Client: My target is a Pseudomonadota protein containing a cytochrome oxidase subunit II copper A binding domain: MHRRTMIALLAGSALGAARLAAETPAEIRISAKKFEFHPNRVTVKAGQPVMLVLTSEDRIHGFKMPDLGVRTDIVPGQETRVALLPTKPGSFTFFCDVFCGGGHEDMDGTLIVAA

The starting antibody Fv is: VH: QVQLVQSGAEVKKPGASVKVSCKASGYTLTSNLMHWVRQAPGQGLEWMGYINPKYGRTKYNEKFKGKATMTSDTSASTAYMELSSLRSDDTAVYYCARENIVKGPGMDYWGQGTTVTVSS VL: DIVMTQSPSTLSASVGDRVTITCKASQSIDNALAWYQQKPGKAPKLLISDASSLQSGVPSRFSGSGSGTEFTLTISSLQPDDFATYFCQQFYNYPSTFGQGTKLEIK

The two are predicted to dock like this:
């Protein structure tokens, strides 16, 4: 499960990196721990290539951002890289979808894509 | 023309609850976060939290957890905030405000405010 | 939580003056800062986003600068319509906190 998802995303990231050779993607680091993402608010511009670099400080967490078709595990001891090219302005919720305890329901944030 | 129209002023007794509405027009409610902001008399602005109307997901300032409940009705293009177990220090003006996705971060449109007065 | 501290709390000035209001963040917020103007009995009005980006319809005498932890709002030539309370707000992380406000009064 984790390895297939991460391998697929890394392969997609490699293809995304090739497409982004003319414009270096902004790396945005997000760390996860019970019960929060840091940062939990991220702003990018529409059309700007982005690489999310996800890490966990404690245990496995989920990272789900449904409107942009993103779902991956965040495995401790690894960087999980997710390439994005958001084209439409909007407010996009991301959240942990792996139960991690009593504060789990508040483990979320937003990606704001501005024009 | 984007517009946020809030429900009218409320006078409540301690222990009661109040539900403030924020009707949106001129845009699709689900495209933007809706924030709620409090301003006590003669005081500054306090961010209370947001709702993402697309999913009904909320994030609260810890200060207002258990006090405020934010909901939305996308078919009515309306966001709501309910305050429970009202106390006199809940007396304030409450604003809804739209997340700006047009020109950069900020709250680009605000409701006119709803005054909630809690007195015994 | 990121604490936003404005200075001064109250500023007295005359029409035509150049005024500067400062907002300091308790940690770096990059450029994720907005400025608002609020007149008595009215909702706040967004003036500036991303520390320096002027919103449509806002007079060009308003400008913003700064990044990291220190930000300024400048009014280059104060007009009668500019006497109001000004707030900064950070958009770097939730809770999205405001500064305490700066009341700009006529001298």

How does it sit?

Consultant: Across the target's strands and neighboring loops. Numbering each chain sequentially, heavy-chain Arg57 and Lys59 form salt bridges with target Asp108, and heavy-chain Glu99 pairs with target Arg41. Heavy-chain Leu33 rests on target Ser91, Thr110 and Ile112, while light-chain CDR3 follows target Pro39 to Arg41. All structures and binding effects here are computed predictions, not measurements.

Client: Is leucine in place of heavy-chain Arg57, with arginine in place of heavy-chain Lys59, harmful or helpful?

Consultant: Very harmful, by prediction. Both original CDR2 residues pair with target Asp108, and the variant has no reliable placement. Leucine removes a charge and arginine reshapes one, so either could be responsible.

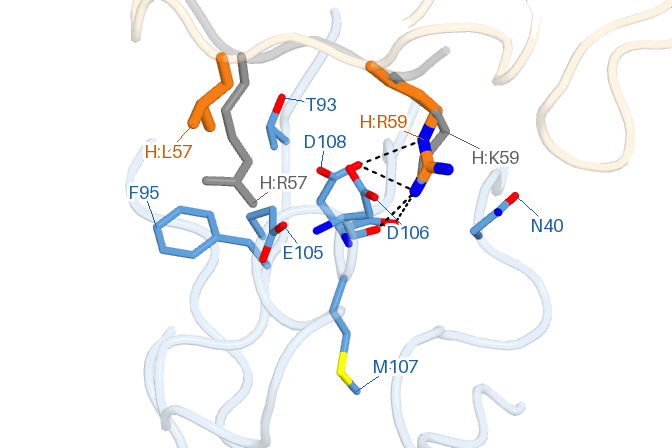
Leucine and arginine in place of heavy-chain Arg57 and Lys59 near target Asp108, with old side chains gray, new ones orange and target residues blue. Only one of the repeated predictions is pictured each time, with dashes for its possible hydrogen bonds; the text goes by what most predictions agree on, which may be fewer bonds.

Client: Rate isoleucine in place of heavy-chain Arg57: helps, hurts, or neutral?

Consultant: Hurts, in the model. Isoleucine still touches target Thr93 but gives up Phe95 and the Asp108 salt bridge. A hydrocarbon side chain probably offers that acid too little.

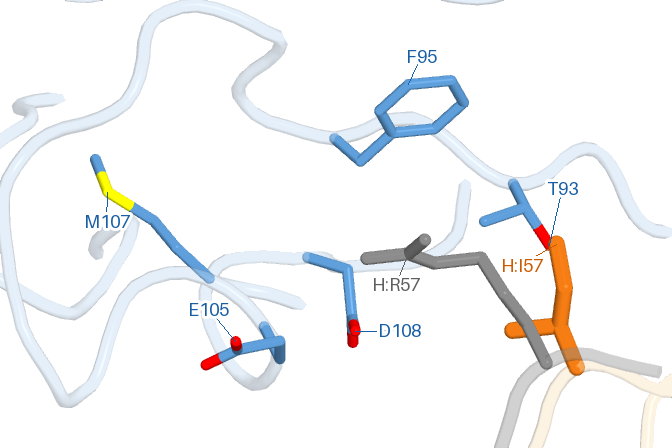
Isoleucine in place of heavy-chain Arg57, near target Thr93, Phe95 and Asp108.

Client: Is the interaction likely to be reinforced by methionine in place of heavy-chain Glu99?

Consultant: No, likely badly undermined. This CDR3 glutamate pairs with target Arg41 and touches Ile112. With methionine no convincing complex emerges, plausibly because the charge pairing is gone.

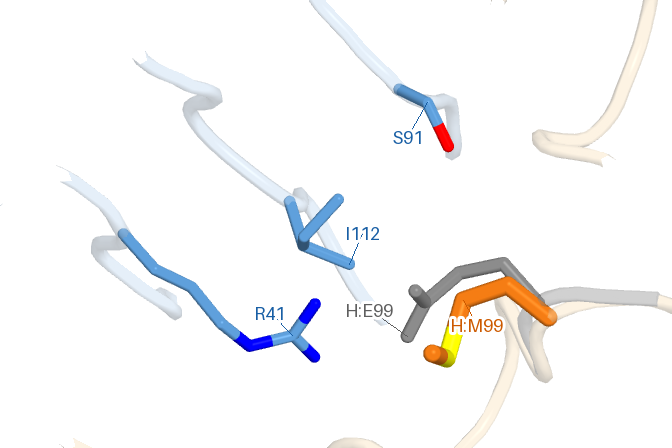
Methionine in place of heavy-chain Glu99, overlaid on the earlier pose near target Arg41 and Ile112.

Client: Where does histidine in place of heavy-chain Arg57 stand relative to the parent sequence?

Consultant: Ahead in predicted binding, so it joins the parent sequence. Histidine trades the salt bridge for hydrogen bonds to target Thr93 and Asp108, suggesting that a compact polar partner serves well here.

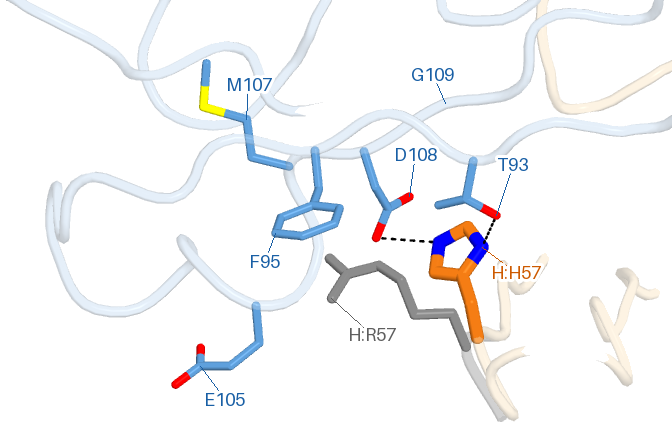
Histidine in place of heavy-chain Arg57, near target Thr93 and Asp108.

Client: Any binding benefit from tyrosine in place of heavy-chain Ser31, with asparagine in place of light-chain Tyr94?

Consultant: None. The pair is a major predicted liability. Ser31 only grazes target Gly90 and Ser91, whereas Tyr94 lies against target Asn40 and Arg41 and hydrogen-bonds to both. The variant's placement is uncertain, and neither swap can be blamed alone.

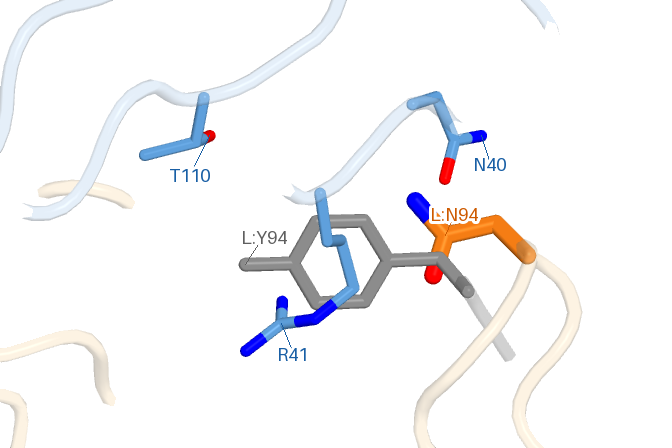
Asparagine in place of light-chain Tyr94, near target Asn40 and Arg41.

Client: Tell me whether alanine in place of light-chain Gln27, with leucine in place of light-chain Tyr94, affects binding.

Consultant: It seems to: predicted binding weakens sharply, with no dependable pose. Gln27 merely brushes target His38, so losing tyrosine's hydrogen bond to target Arg41 is the likelier cause, though that isn't isolated.

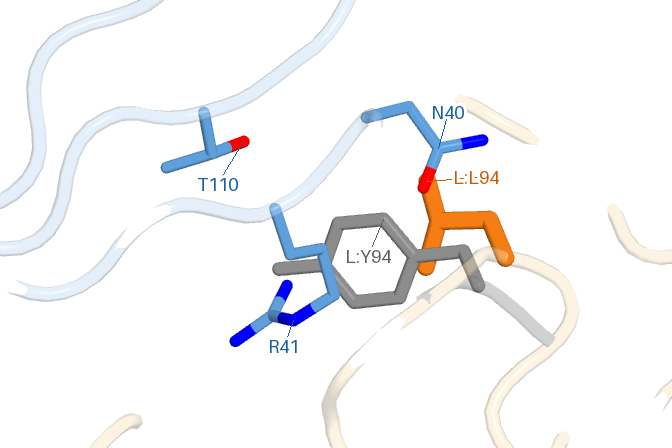
Leucine in place of light-chain Tyr94, near target Asn40 and Arg41.

Client: Is valine in place of heavy-chain Ile101 harmful or helpful?

Consultant: Neither, by prediction, so the parent sequence stays. Valine loses contact with target Gly90 but keeps Pro89 and the backbone hydrogen bond to Ala115. The extra carbon seems dispensable.

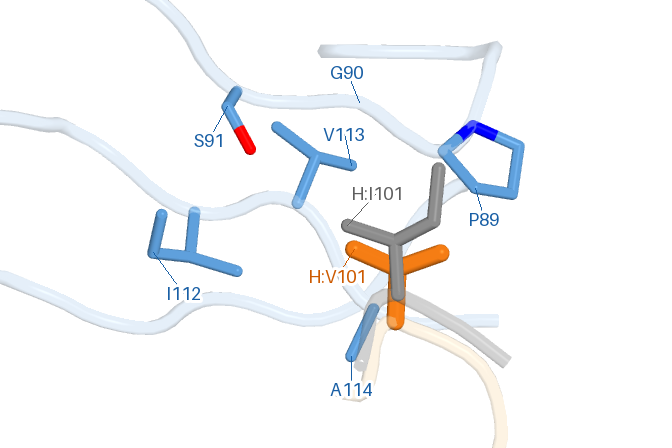
Valine in place of heavy-chain Ile101, near target Pro89 and Gly90.

Client: Rate tryptophan in place of heavy-chain Leu33: helps, hurts, or neutral?

Consultant: Helps greatly in the model, and is carried forward. This CDR1 position keeps only target Thr110 of its former partners, but heavy-chain Ile101 now reaches target Ile112, and heavy-chain Val102 meets target Pro89 and bonds to the Ala115 backbone. The large ring may work by reseating heavy-chain CDR3.

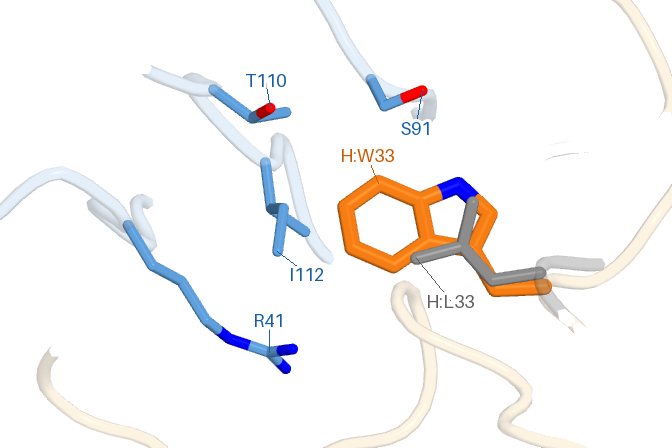
Tryptophan in place of heavy-chain Leu33 near target Thr110 and Ile112, with the old binder overlaid on the new pose.

Client: Is the interaction likely to be reinforced by threonine in place of heavy-chain Glu99, with glycine in place of light-chain Gln27?

Consultant: No, likely severely undermined. In the parent sequence, Glu99 pairs with target Arg41, and Gln27 now hydrogen-bonds to target His38. The swaps remove both interacting groups, and no clear binding mode remains.

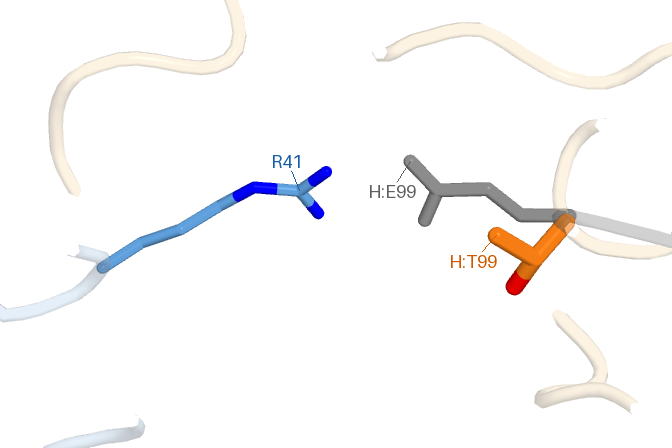
Threonine in place of heavy-chain Glu99, overlaid on the earlier pose near target Arg41.

Client: Where does tryptophan in place of heavy-chain Tyr50, with glutamate in place of heavy-chain Val102, stand?

Consultant: Far behind the parent sequence in predicted binding. Either ring only skims target Thr110. Glutamate loses valine's packing against target Pro89 and Gly90 and its backbone bond to Ala115. Charge may suit that nonpolar patch poorly, though tryptophan could contribute.

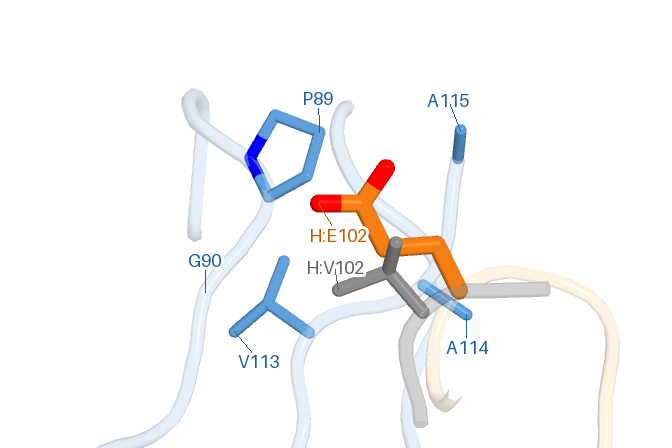
Glutamate in place of heavy-chain Val102, near target Pro89, Gly90 and Ala115.

Client: Any binding benefit from histidine in place of light-chain Tyr92?

Consultant: None. It's a large predicted liability. Histidine keeps target Pro39 and adds a backbone bond to Arg41, but light-chain Tyr94 loses its hydrogen bond to that arginine. These small shifts don't fully explain the drop.

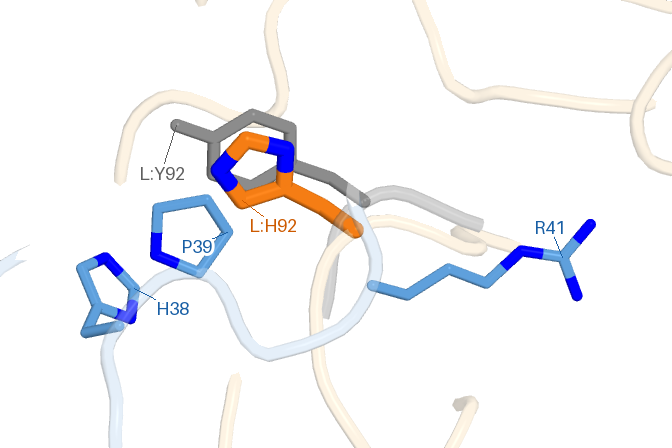
Histidine in place of light-chain Tyr92, near target Pro39 and Arg41.

Client: Tell me whether alanine in place of heavy-chain Tyr50 affects binding.

Consultant: It seems to: modeled binding weakens greatly, leaving no trustworthy pose. Tyrosine's faint contact with target Thr110 can't explain that. Its ring may instead support the neighboring binder loops.

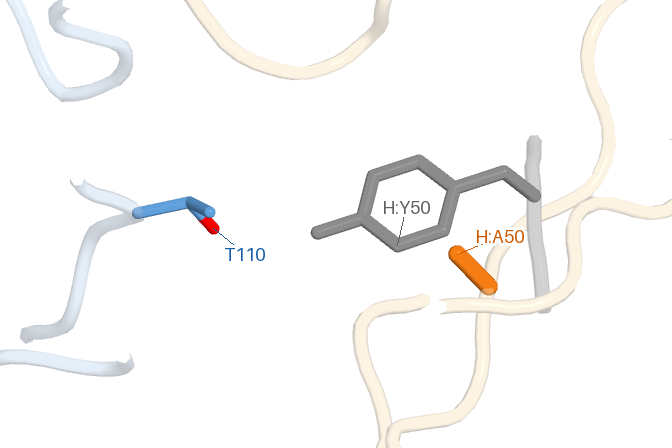
Alanine in place of heavy-chain Tyr50, near target Thr110.

Client: Is serine in place of light-chain Tyr92 harmful or helpful?

Consultant: Harmful, by prediction. Serine gains backbone bonds to target Asn40 and Arg41 but loses the packing against Pro39, while light-chain Phe91 and Tyr94 lose their hydrogen bonds to target Arg41. Tyrosine may position this loop better than serine or histidine does.

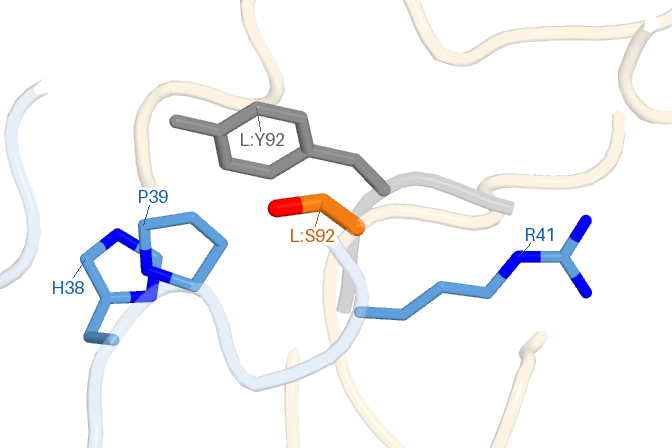
Serine in place of light-chain Tyr92, near target Pro39 and Arg41.

Client: Is the interaction likely to be reinforced by isoleucine in place of heavy-chain Lys59?

Consultant: No, likely greatly undermined. Isoleucine cannot reproduce lysine's salt bridge to target Asp108, and the variant finds no settled position. That acidic patch appears to need a positive partner here.

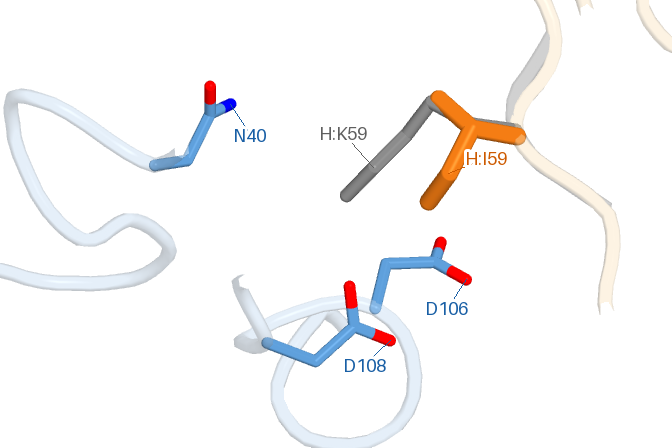
Isoleucine in place of heavy-chain Lys59, overlaid on the earlier pose near target Asp106 and Asp108.

Client: Where does glutamine in place of heavy-chain Glu99, with phenylalanine in place of light-chain Asn93, stand?

Consultant: Far behind the parent sequence, with no credible complex predicted. Glutamine removes the charge facing target Arg41, and phenylalanine lacks the amide of Asn93, which hydrogen-bonds to target His38 and the Asn40 backbone. Either loss could matter.

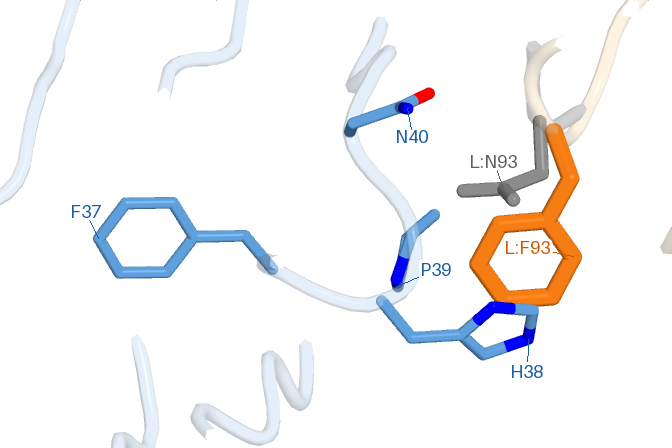
Phenylalanine in place of light-chain Asn93, overlaid on the earlier pose near target His38 and Asn40.

Client: Any binding benefit from tyrosine in place of heavy-chain Asn52?

Consultant: None. It's a severe predicted liability. Asparagine only just reaches target Ser91, and the variant can't be placed reliably. Lost contacts explain little, but there may be no room for a ring.

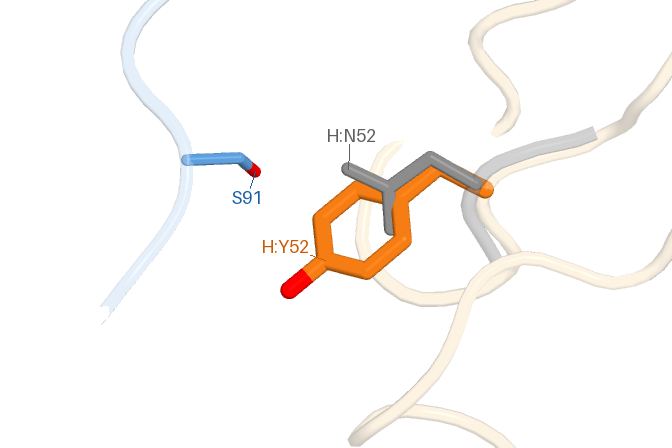
Tyrosine in place of heavy-chain Asn52, overlaid on the earlier pose near target Ser91.

Client: Tell me whether asparagine in place of heavy-chain Tyr55, with threonine in place of light-chain Tyr94, affects binding.

Consultant: It seems to: predicted binding improves, and both are kept. Tyr55 has no stable contact, and asparagine only grazes target Thr93. Threonine gives up target Arg41 but adds a hydrogen bond to Asn40, so tyrosine's bond to Arg41 appears replaceable. Heavy-chain His57 and Lys59 also gain hydrogen bonds to target Asp108 and the Asp106 backbone, respectively. Neither swap can take sole credit.

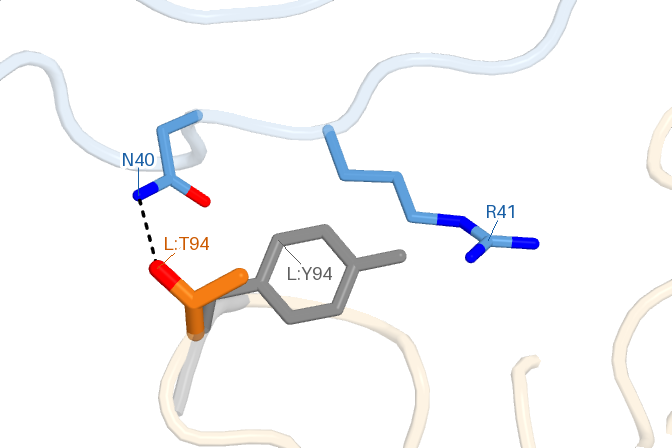
Threonine in place of light-chain Tyr94, near target Asn40 and Arg41.

Client: Which design is best overall?

Consultant: The one with heavy-chain Trp33, Asn55 and His57 and light-chain Thr94. Its interface is modeled confidently, and it is predicted to bind far better than the start: VH: QVQLVQSGAEVKKPGASVKVSCKASGYTLTSNWMHWVRQAPGQGLEWMGYINPKNGHTKYNEKFKGKATMTSDTSASTAYMELSSLRSDDTAVYYCARENIVKGPGMDYWGQGTTVTVSS VL: DIVMTQSPSTLSASVGDRVTITCKASQSIDNALAWYQQKPGKAPKLLISDASSLQSGVPSRFSGSGSGTEFTLTISSLQPDDFATYFCQQFYNTPSTFGQGTKLEIK

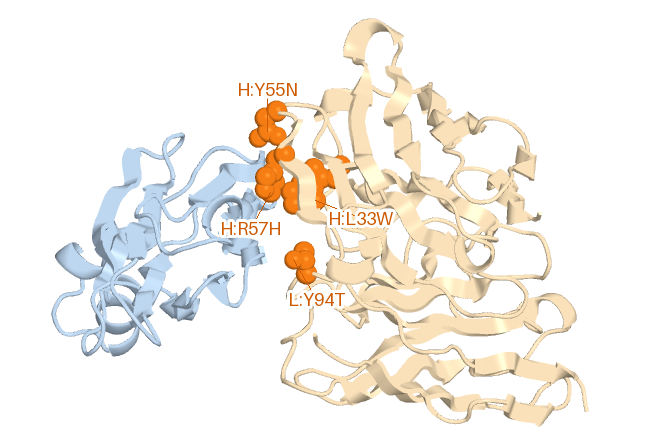
The final complex, with the target pale blue, the binder pale orange and side chains that differ from the start as orange spheres.

Client: What does this target want from a binder?

Consultant: The predictions favor complementary charges: heavy-chain Glu99 against target Arg41, and heavy-chain Lys59 against target Asp108, supported by hydrogen bonding from heavy-chain His57. They favor a large aromatic at heavy-chain 33 over target Thr110, and nonpolar residues at heavy-chain 101 and 102 near target Ile112 and Pro89. Along target His38 to Asn40, they favor light-chain Tyr92 followed by the small hydrogen-bonding Asn93 and Thr94, though evidence for those two comes from paired swaps.

They disfavor nonpolar replacements at heavy-chain 57, 59 or 99, stripping the ring from heavy-chain Tyr50, adding bulk at heavy-chain Asn52 and, less certainly, putting an acid at heavy-chain 102. A residue that hardly meets the target may still be costly to change.